# Side chains at the interface between a minibinder and EACC1

The surface this binder covers on EACC1, the effector-associated constant component from Streptomyces, is mostly helical. It offers a tryptophan beside a pair of aspartates, a nonpolar stretch of leucine, methionine and alanines, and a further helix that mixes polar and nonpolar side chains. The 87-residue minibinder lays five strands across it.

Target sequence: MGEVEGLGEGMRIRIETTADEGQGALSDLYKWLRLDADVRRQATMEMVPCGKPGVTMGTVEVIDMFLSQGFSALNLAMSYAAWRAARPAAPPITITVTATGQPLTVDDASQETIRRIVEALQAASAADQAERQVEAGDEAGTSP

Starting binder: DYILEKEVIIEDEKGNKVKFRLTAYYNKDMILLKFQNGKDVIGLFYKDGKLTSLYNKNYSKDFKKMVDKILKEAKEEIKYIEKLKKQ

Computed backbone of the complex, before any changes:
């Protein structure tokens, strides 16, 4: 069983906050996303160290997610919106598609924000399936 | 916080049975309901006795005709979830 029709190389994203004080909210979002079967069944995720330059804490983390081929961007967007609707004052979060580096920063649960998340992920997924994620990363440097 | 998932069957005006996946996200303060049938999705937000649309996309003519029935199903699910919260 090779890569399940693009499953293993679907799309990788990172979800993070801009402030150290947002780490509690990010950890809470991580736990929330793991409870959502619509997300969990089609994605893997973990909290991983960020490694920011000059930061002495050494514990700043991000959510690293791998979205399988066929993953519903709407399911992620709606799960985020549900979490956000209960926490309108939480700091903004940024979703970054690893293959493109395209960031999207969101801070509310509006229809427009849901649309933006869906469109960003669908656009990146189309670009990834154009063979860029397959084996193209041999020359990729390590993250700074 | 809790997530509940199930299938619901809703009859259209012609008596056809249409299957939806219902996901409910809830806590002590709110309920968010997501009804999905293929590419058609409705998101509904319930808080403080008010039910409002959170996500509404251009839908097929047939799906638009089902909106009132979906809202009726949503209200029944909200009653059920509110009972769960009171235990």

At the start, the binder's first two strands meet target Trp32, Asp36 and Asp38. Strands 3 and 4 cover the helix running through target Leu74, Met78 and Ala82, and strand 5 reaches target Ile114.

All structures and binding effects described here are predicted by computation, not measured in a laboratory. Each mutant is compared with the parent sequence, meaning the best design so far, and mutations always refer to the binder.

## Strand 5 and the loop beyond it

The first mutant is L4I+S53E. Binder Leu4 has no steady contact with the target, and Ser53 only grazes target Gln111. The pair ranks about the same as the parent sequence and is set aside. Ile4 also lacks a steady contact, while Glu53 makes a backbone hydrogen bond to target Gln111, which apparently adds little.

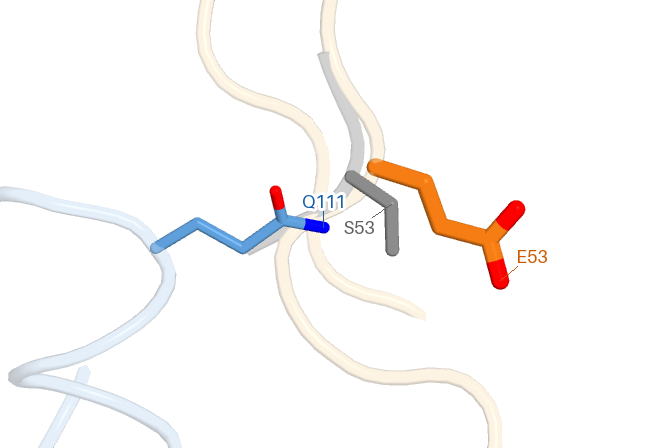
S53E beside target Gln111, with the old binder laid onto the new pose, the old side chain gray, the new one orange and the target blue. Here and below, any dashes link polar atoms that lie close in one sampled model; the text follows the consensus of the predictions, so the two can differ.

L54V shortens a strand 5 leucine that rests against target Ile114. The ranking hardly moves, so leucine stays. Val54 trades that packing for a backbone hydrogen bond to target Gln111, and binder Tyr59 gains a hydrogen bond to target Glu5. The gains and the loss may roughly cancel.

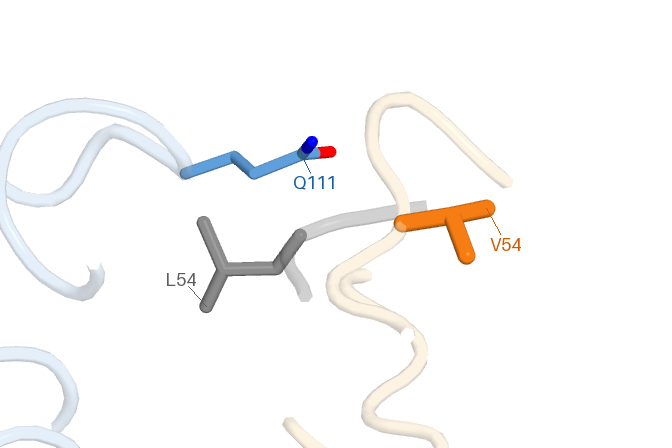
L54V near target Gln111, with the old binder superimposed on the new pose.

N56D replaces an amide with a carboxylate at a loop position that has no steady target contact. The mutant ranks far better and becomes the parent sequence. The binder shifts its pose, yet Asp56 has no steady partner in this model either. The added charge may favor the new placement, but direct contacts do not explain the gain.

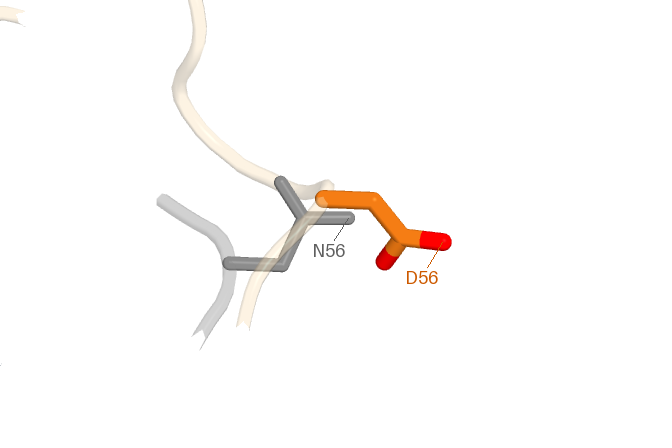
N56D, with the old binder laid onto the new pose and no target residue near enough to draw.

Next door, Y55F removes the hydroxyl from a tyrosine that brushes target Leu74 and Val118. It ranks level with the parent sequence, which is retained. Phe55 still brushes target Leu74, and the hydroxyl seems dispensable.

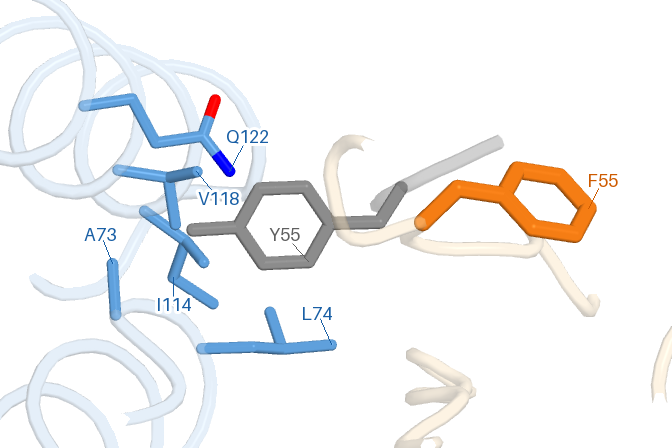
Y55F among target Ala73, Leu74, Ile114, Val118 and Gln122.

## The central strands and their flanking loops

L32I+L33P alters strand 3, where binder Leu32 lies against target Met78, Ala81 and Ala82, and Leu33 just reaches Met78. This mutant ranks worse and is dropped. Both new residues keep the same partners, and binder Asp1 gains a salt bridge to target Arg87, so the contacts offer no clear cause. Proline lacks the backbone NH used in strand pairing and may disturb the sheet, although its effect cannot be separated from that of Ile32.

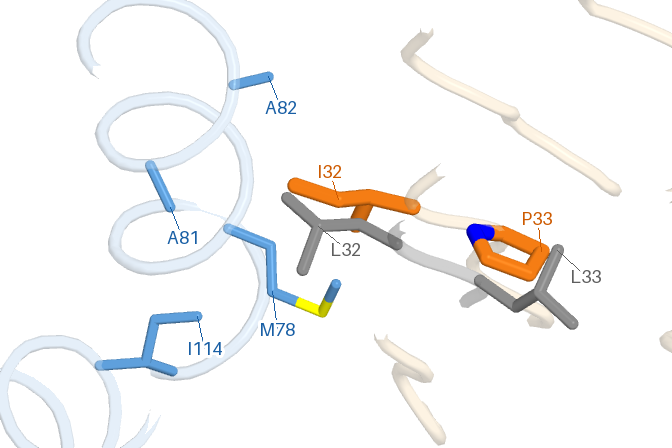
L32I+L33P facing target Met78, Ala81, Ala82 and Ile114.

S53V+Y55I replaces a serine that now has a backbone hydrogen bond to target Arg115, along with the tyrosine that skims target Leu74 and Val118. The result is roughly a tie, and neither mutation is kept. Val53 has no steady contact, while Ile55 preserves both light ones. That hydrogen bond therefore appears to matter little.

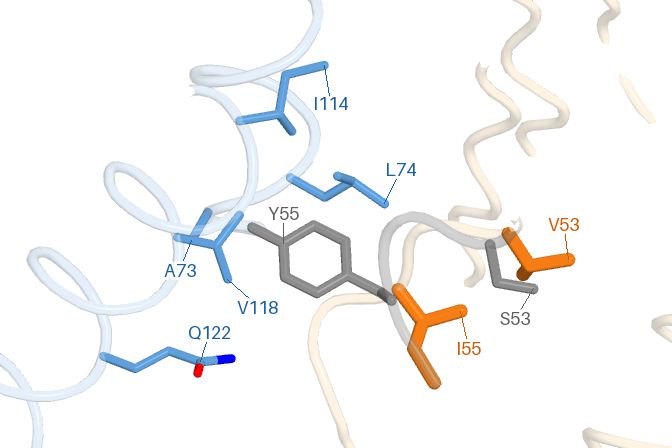
S53V+Y55I, with target Ala73, Leu74, Ile114, Val118 and Gln122.

On strand 2, Y25I replaces a tyrosine that packs against target Trp32 and Ala82 and hydrogen-bonds to target Asp36. It ranks far worse than the parent sequence. Of those partners, Ile25 keeps only Ala82. Nonpolar character alone seems insufficient here: tyrosine probably suits the site because its ring spans two helices while its hydroxyl can bond to an aspartate.

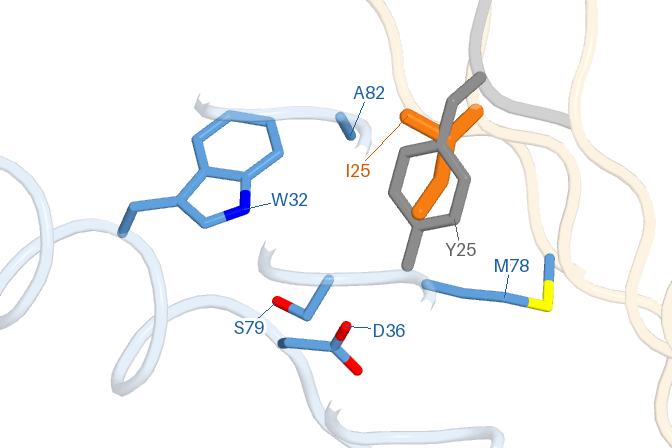
Y25I surrounded by target Trp32, Asp36, Met78, Ser79 and Ala82.

R21S+Y55T changes both strand 2 and the loop after strand 5. Binder Arg21 forms a salt bridge with target Asp38, though it lies near the like charge of target Arg41, and Tyr55 lightly touches target Leu74 and Val118. The combination ranks far worse. Ser21 has no steady contact and Thr55 only grazes target Leu74, while binder Asp1 gains a salt bridge to target Arg87. Losing the Asp38 bridge is a plausible cause, but the small, polar threonine may share the blame.

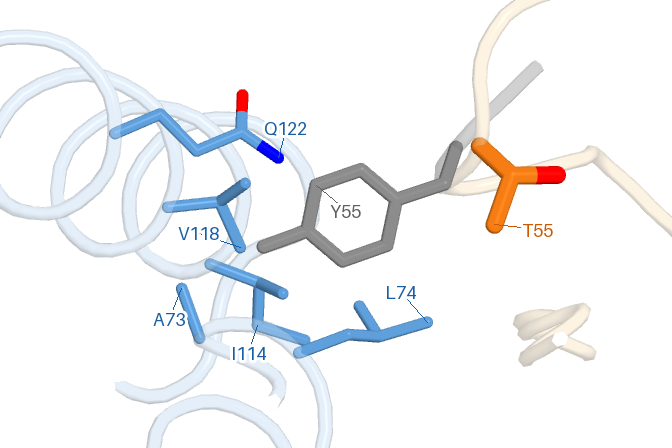
Y55T near target Ala73, Leu74, Ile114, Val118 and Gln122.

G43P substitutes a strand 4 glycine that makes only faint contact with target Leu74 and Met78. The mutant ranks worse, so glycine remains. Pro43 packs against both residues, but the pose shifts, bringing binder Glu5 near target Asp38 and binder Asp40 near target Glu3. Repulsion between these acids, or strain from proline in a strand, may outweigh the added packing.

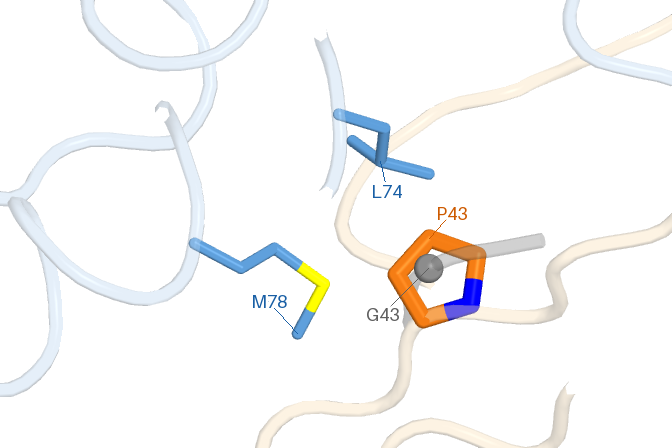
G43P opposite target Leu74 and Met78.

In L54D+N58Y, the original leucine packs against target Gln111 and Ile114, and the asparagine just reaches target Gln122. This pair ranks far worse. In a shifted pose, Asp54 only skims target Gln111 and Arg115, while Tyr58 settles on target Val118. Binder Lys57 pairs with target Glu119 but approaches the like charge of target Arg115, and binder Asp1 bridges to target Arg87. Putting a carboxylate where leucine covered nonpolar surface is probably costly, though neither mutation is tested alone.

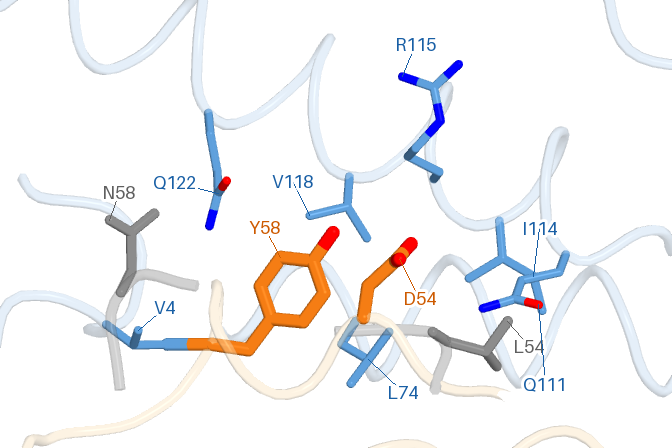
L54D+N58Y with target residues including Gln111, Ile114, Arg115, Val118 and Gln122.

M30P+Y55F involves two loops: binder Met30 rests on target Ala85, and Tyr55 grazes target Leu74 and Val118. The mutant ranks better, and both mutations enter the parent sequence. Pro30 lightly touches target Ala85 and Ala109, Phe55 brushes target Val118, and binder Thr52 loses a hydrogen bond to target Gln111. Since Y55F alone makes little difference, the gain points to Pro30, by itself or together with Phe55. The contacts do not account for it, but proline may steady the loop by restricting its backbone.

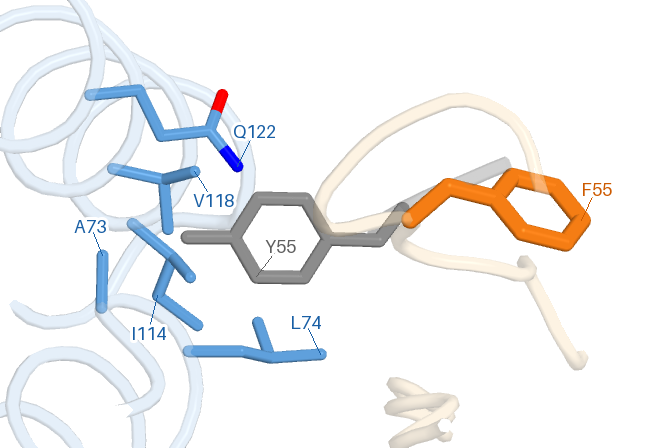
The Y55F mutation of this pair, with target Ala73, Leu74, Ile114, Val118 and Gln122.

Q36R+I42L replaces a strand 3 glutamine that hydrogen-bonds to target Asn75 and a strand 4 isoleucine in slight contact with target Leu74. It ranks worse and is not carried forward. Leu42 touches the target much as isoleucine does, whereas Arg36 loses the hydrogen bond and sits near target Arg41. Exchanging a polar partner for a repelling charge is the likelier explanation, though the pair does not isolate it.

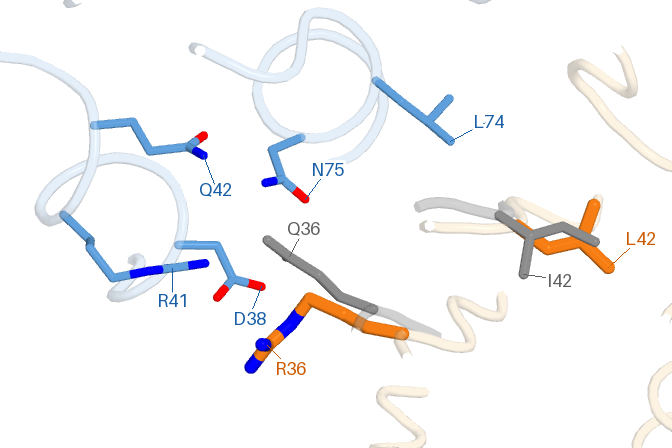
Q36R+I42L beside target Asp38, Arg41, Gln42, Leu74 and Asn75.

## The amino terminus and the face over target Met78

D1A+L44F changes two residues with only glancing contacts, binder Asp1 with target Trp32 and binder Leu44 with target Met78. Ranking better, this mutant takes over as the parent sequence. Ala1 packs against target Trp32, while Phe44 still only skims target Met78. Binder Ile3 gains packing on target Asp36 and binder Tyr25 on target Ser79, although binder Glu5 comes near the like charge of target Asp38. A snugger fit around the tryptophan may help, but either mutation could be responsible.

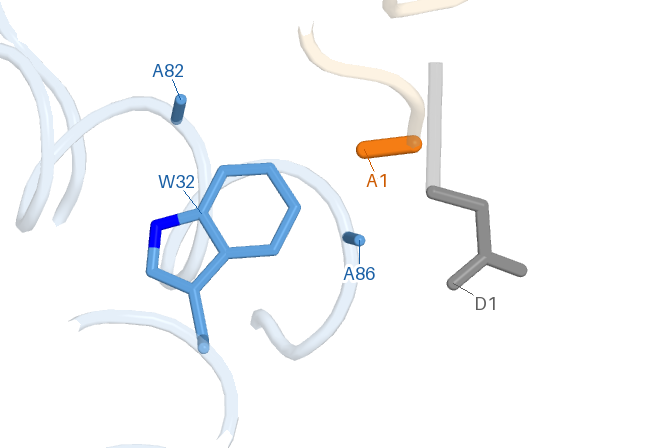
D1A with target Trp32, Ala82 and Ala86.

I3L+D56K replaces an isoleucine lying against target Trp32 and Asp36, together with the loop aspartate. In the current parent sequence, Asp56 hydrogen-bonds to target Ser72 and Gln122 and packs against target Ser72 and Leu74. The mutant ranks far worse. Leu3 merely brushes target Trp32 and Leu35, and Lys56 has no steady contact. Nearby, binder Thr52, Leu54 and Phe55 rearrange their contacts with target Gln111, Arg115 and Val118. Lysine's side chain cannot accept hydrogen bonds as aspartate's does, and a preference for negative charge would also fit N56D, but looser packing at Leu3 may contribute.

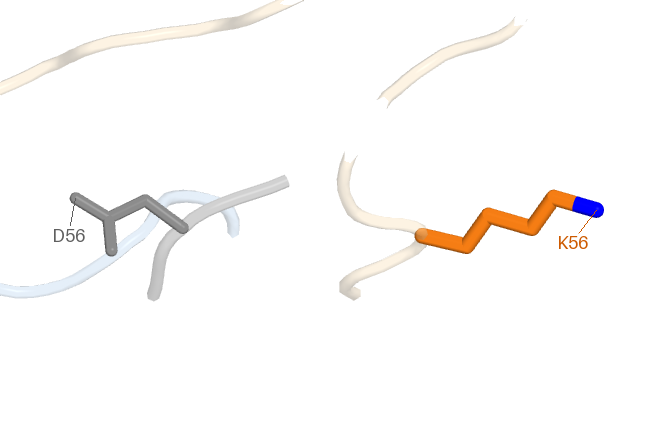
D56K, with the old binder overlaid on the new pose and no target residue close enough to show.

G43Y returns to the glycine lying just within reach of target Leu74 and Met78. It ranks far worse than the parent sequence. The prediction cannot place the binder reliably, so no new contacts can be assigned. Taken with G43P, this suggests that the strand passes too close to the helix to accommodate much of a side chain.

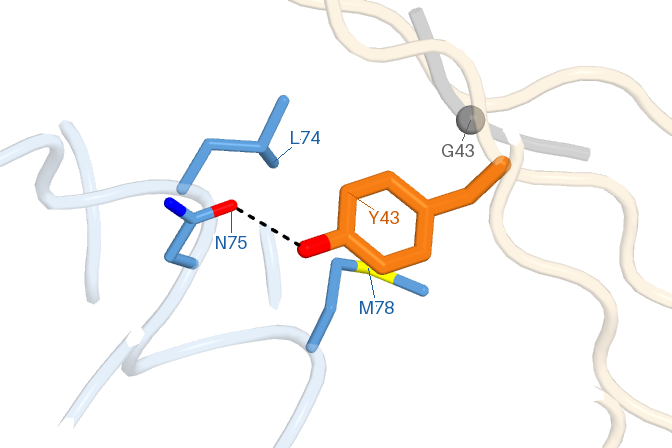
G43Y with target Leu74, Asn75 and Met78.

Y2K+S53V replaces a tyrosine that grazes target Trp32 and the serine with a backbone hydrogen bond to target Arg115. The ranking is essentially unchanged, and the parent sequence stands. Lys2 still grazes target Trp32, and Val53 keeps only a light touch on target Arg115. Both positions appear tolerant.

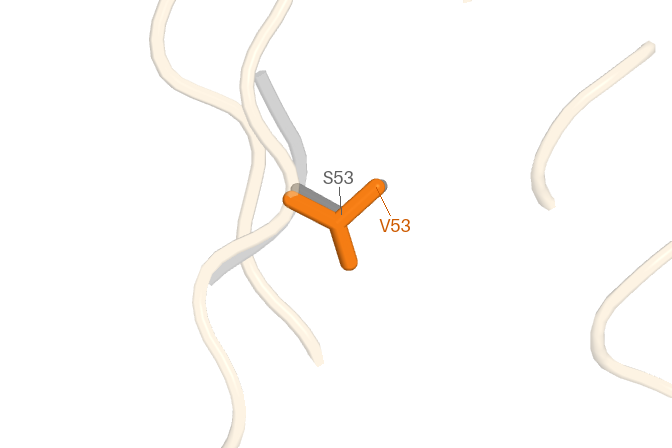
S53V, with no target residue within drawing distance.

L32W enlarges the strand 3 leucine seated on target Met78, Ala81 and Ala82. This mutant ranks far worse. Trp32 keeps those partners and adds target Ala109 and Ile114, but binder Phe45 loses its packing on target Ser110 and Ile114, and binder Leu54 trades target Arg115 for Gln111. The bulky indole probably gains its contacts by crowding out a well-placed neighbor.

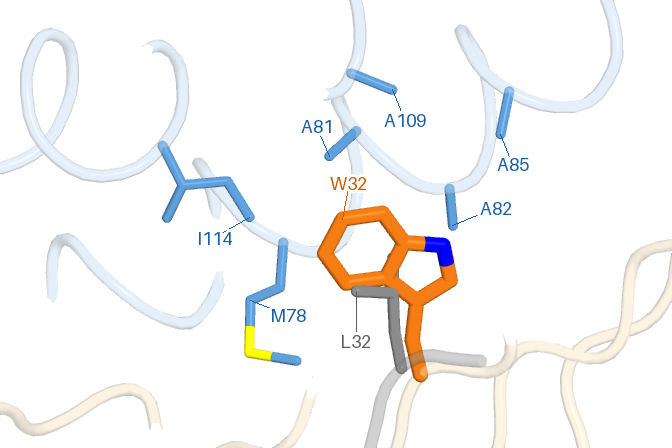
L32W against target Met78, Ala81, Ala82, Ala85, Ala109 and Ile114.

## The interface as a whole

The best design of the series carries D1A+M30P+L44F+Y55F+N56D. It ranks far better than the starting binder, and its interface is predicted with confidence.

Final binder: AYILEKEVIIEDEKGNKVKFRLTAYYNKDPILLKFQNGKDVIGFFYKDGKLTSLFDKNYSKDFKKMVDKILKEAKEEIKYIEKLKKQ

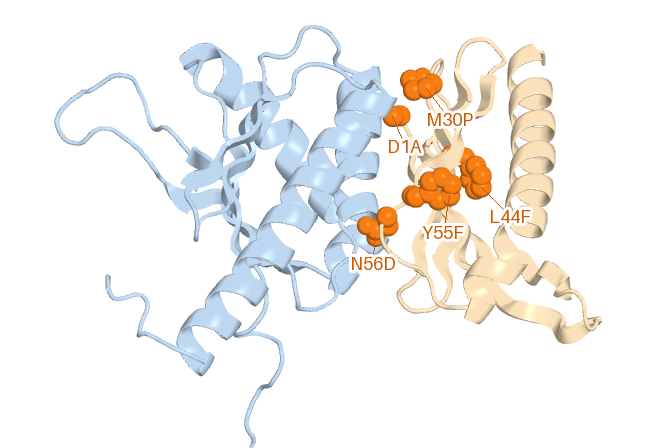
The final complex, with the target pale blue, the binder pale orange and the side chains that differ from the start as orange spheres.

Around target Trp32 and Asp36, the predictions favor nonpolar packing from binder Ala1 and Ile3, and an aromatic ring with a hydrogen-bonding tip at Tyr25. They also favor keeping the polar network in which binder Arg21 and Lys34 form salt bridges with target Asp38, binder Thr23 hydrogen-bonds to it, and binder Lys34 and Gln36 hydrogen-bond to target Asn75.

Across target Met78, Ala82 and Ile114, the preferred binder surface is nonpolar and closely fitted, with Leu32, Phe45 and Leu54 doing the packing and Gly43 leaving room. In the binder's loops, the models favor Pro30 and especially Asp56, whose carboxylate ends up by target Ser72 and Gln122. Binder positions 2, 4 and 53 tolerate the substitutions tried, position 54 accepts valine, and position 55 accepts phenylalanine or isoleucine.

The predictions argue against a larger residue at binder position 43, tryptophan at 32, and trading Tyr25 for a shorter aliphatic side chain. With less certainty, because the mutations come in pairs, they also disfavor losing Arg21 or placing proline at 33, a negative charge at 54, or a positive charge at 36 or 56.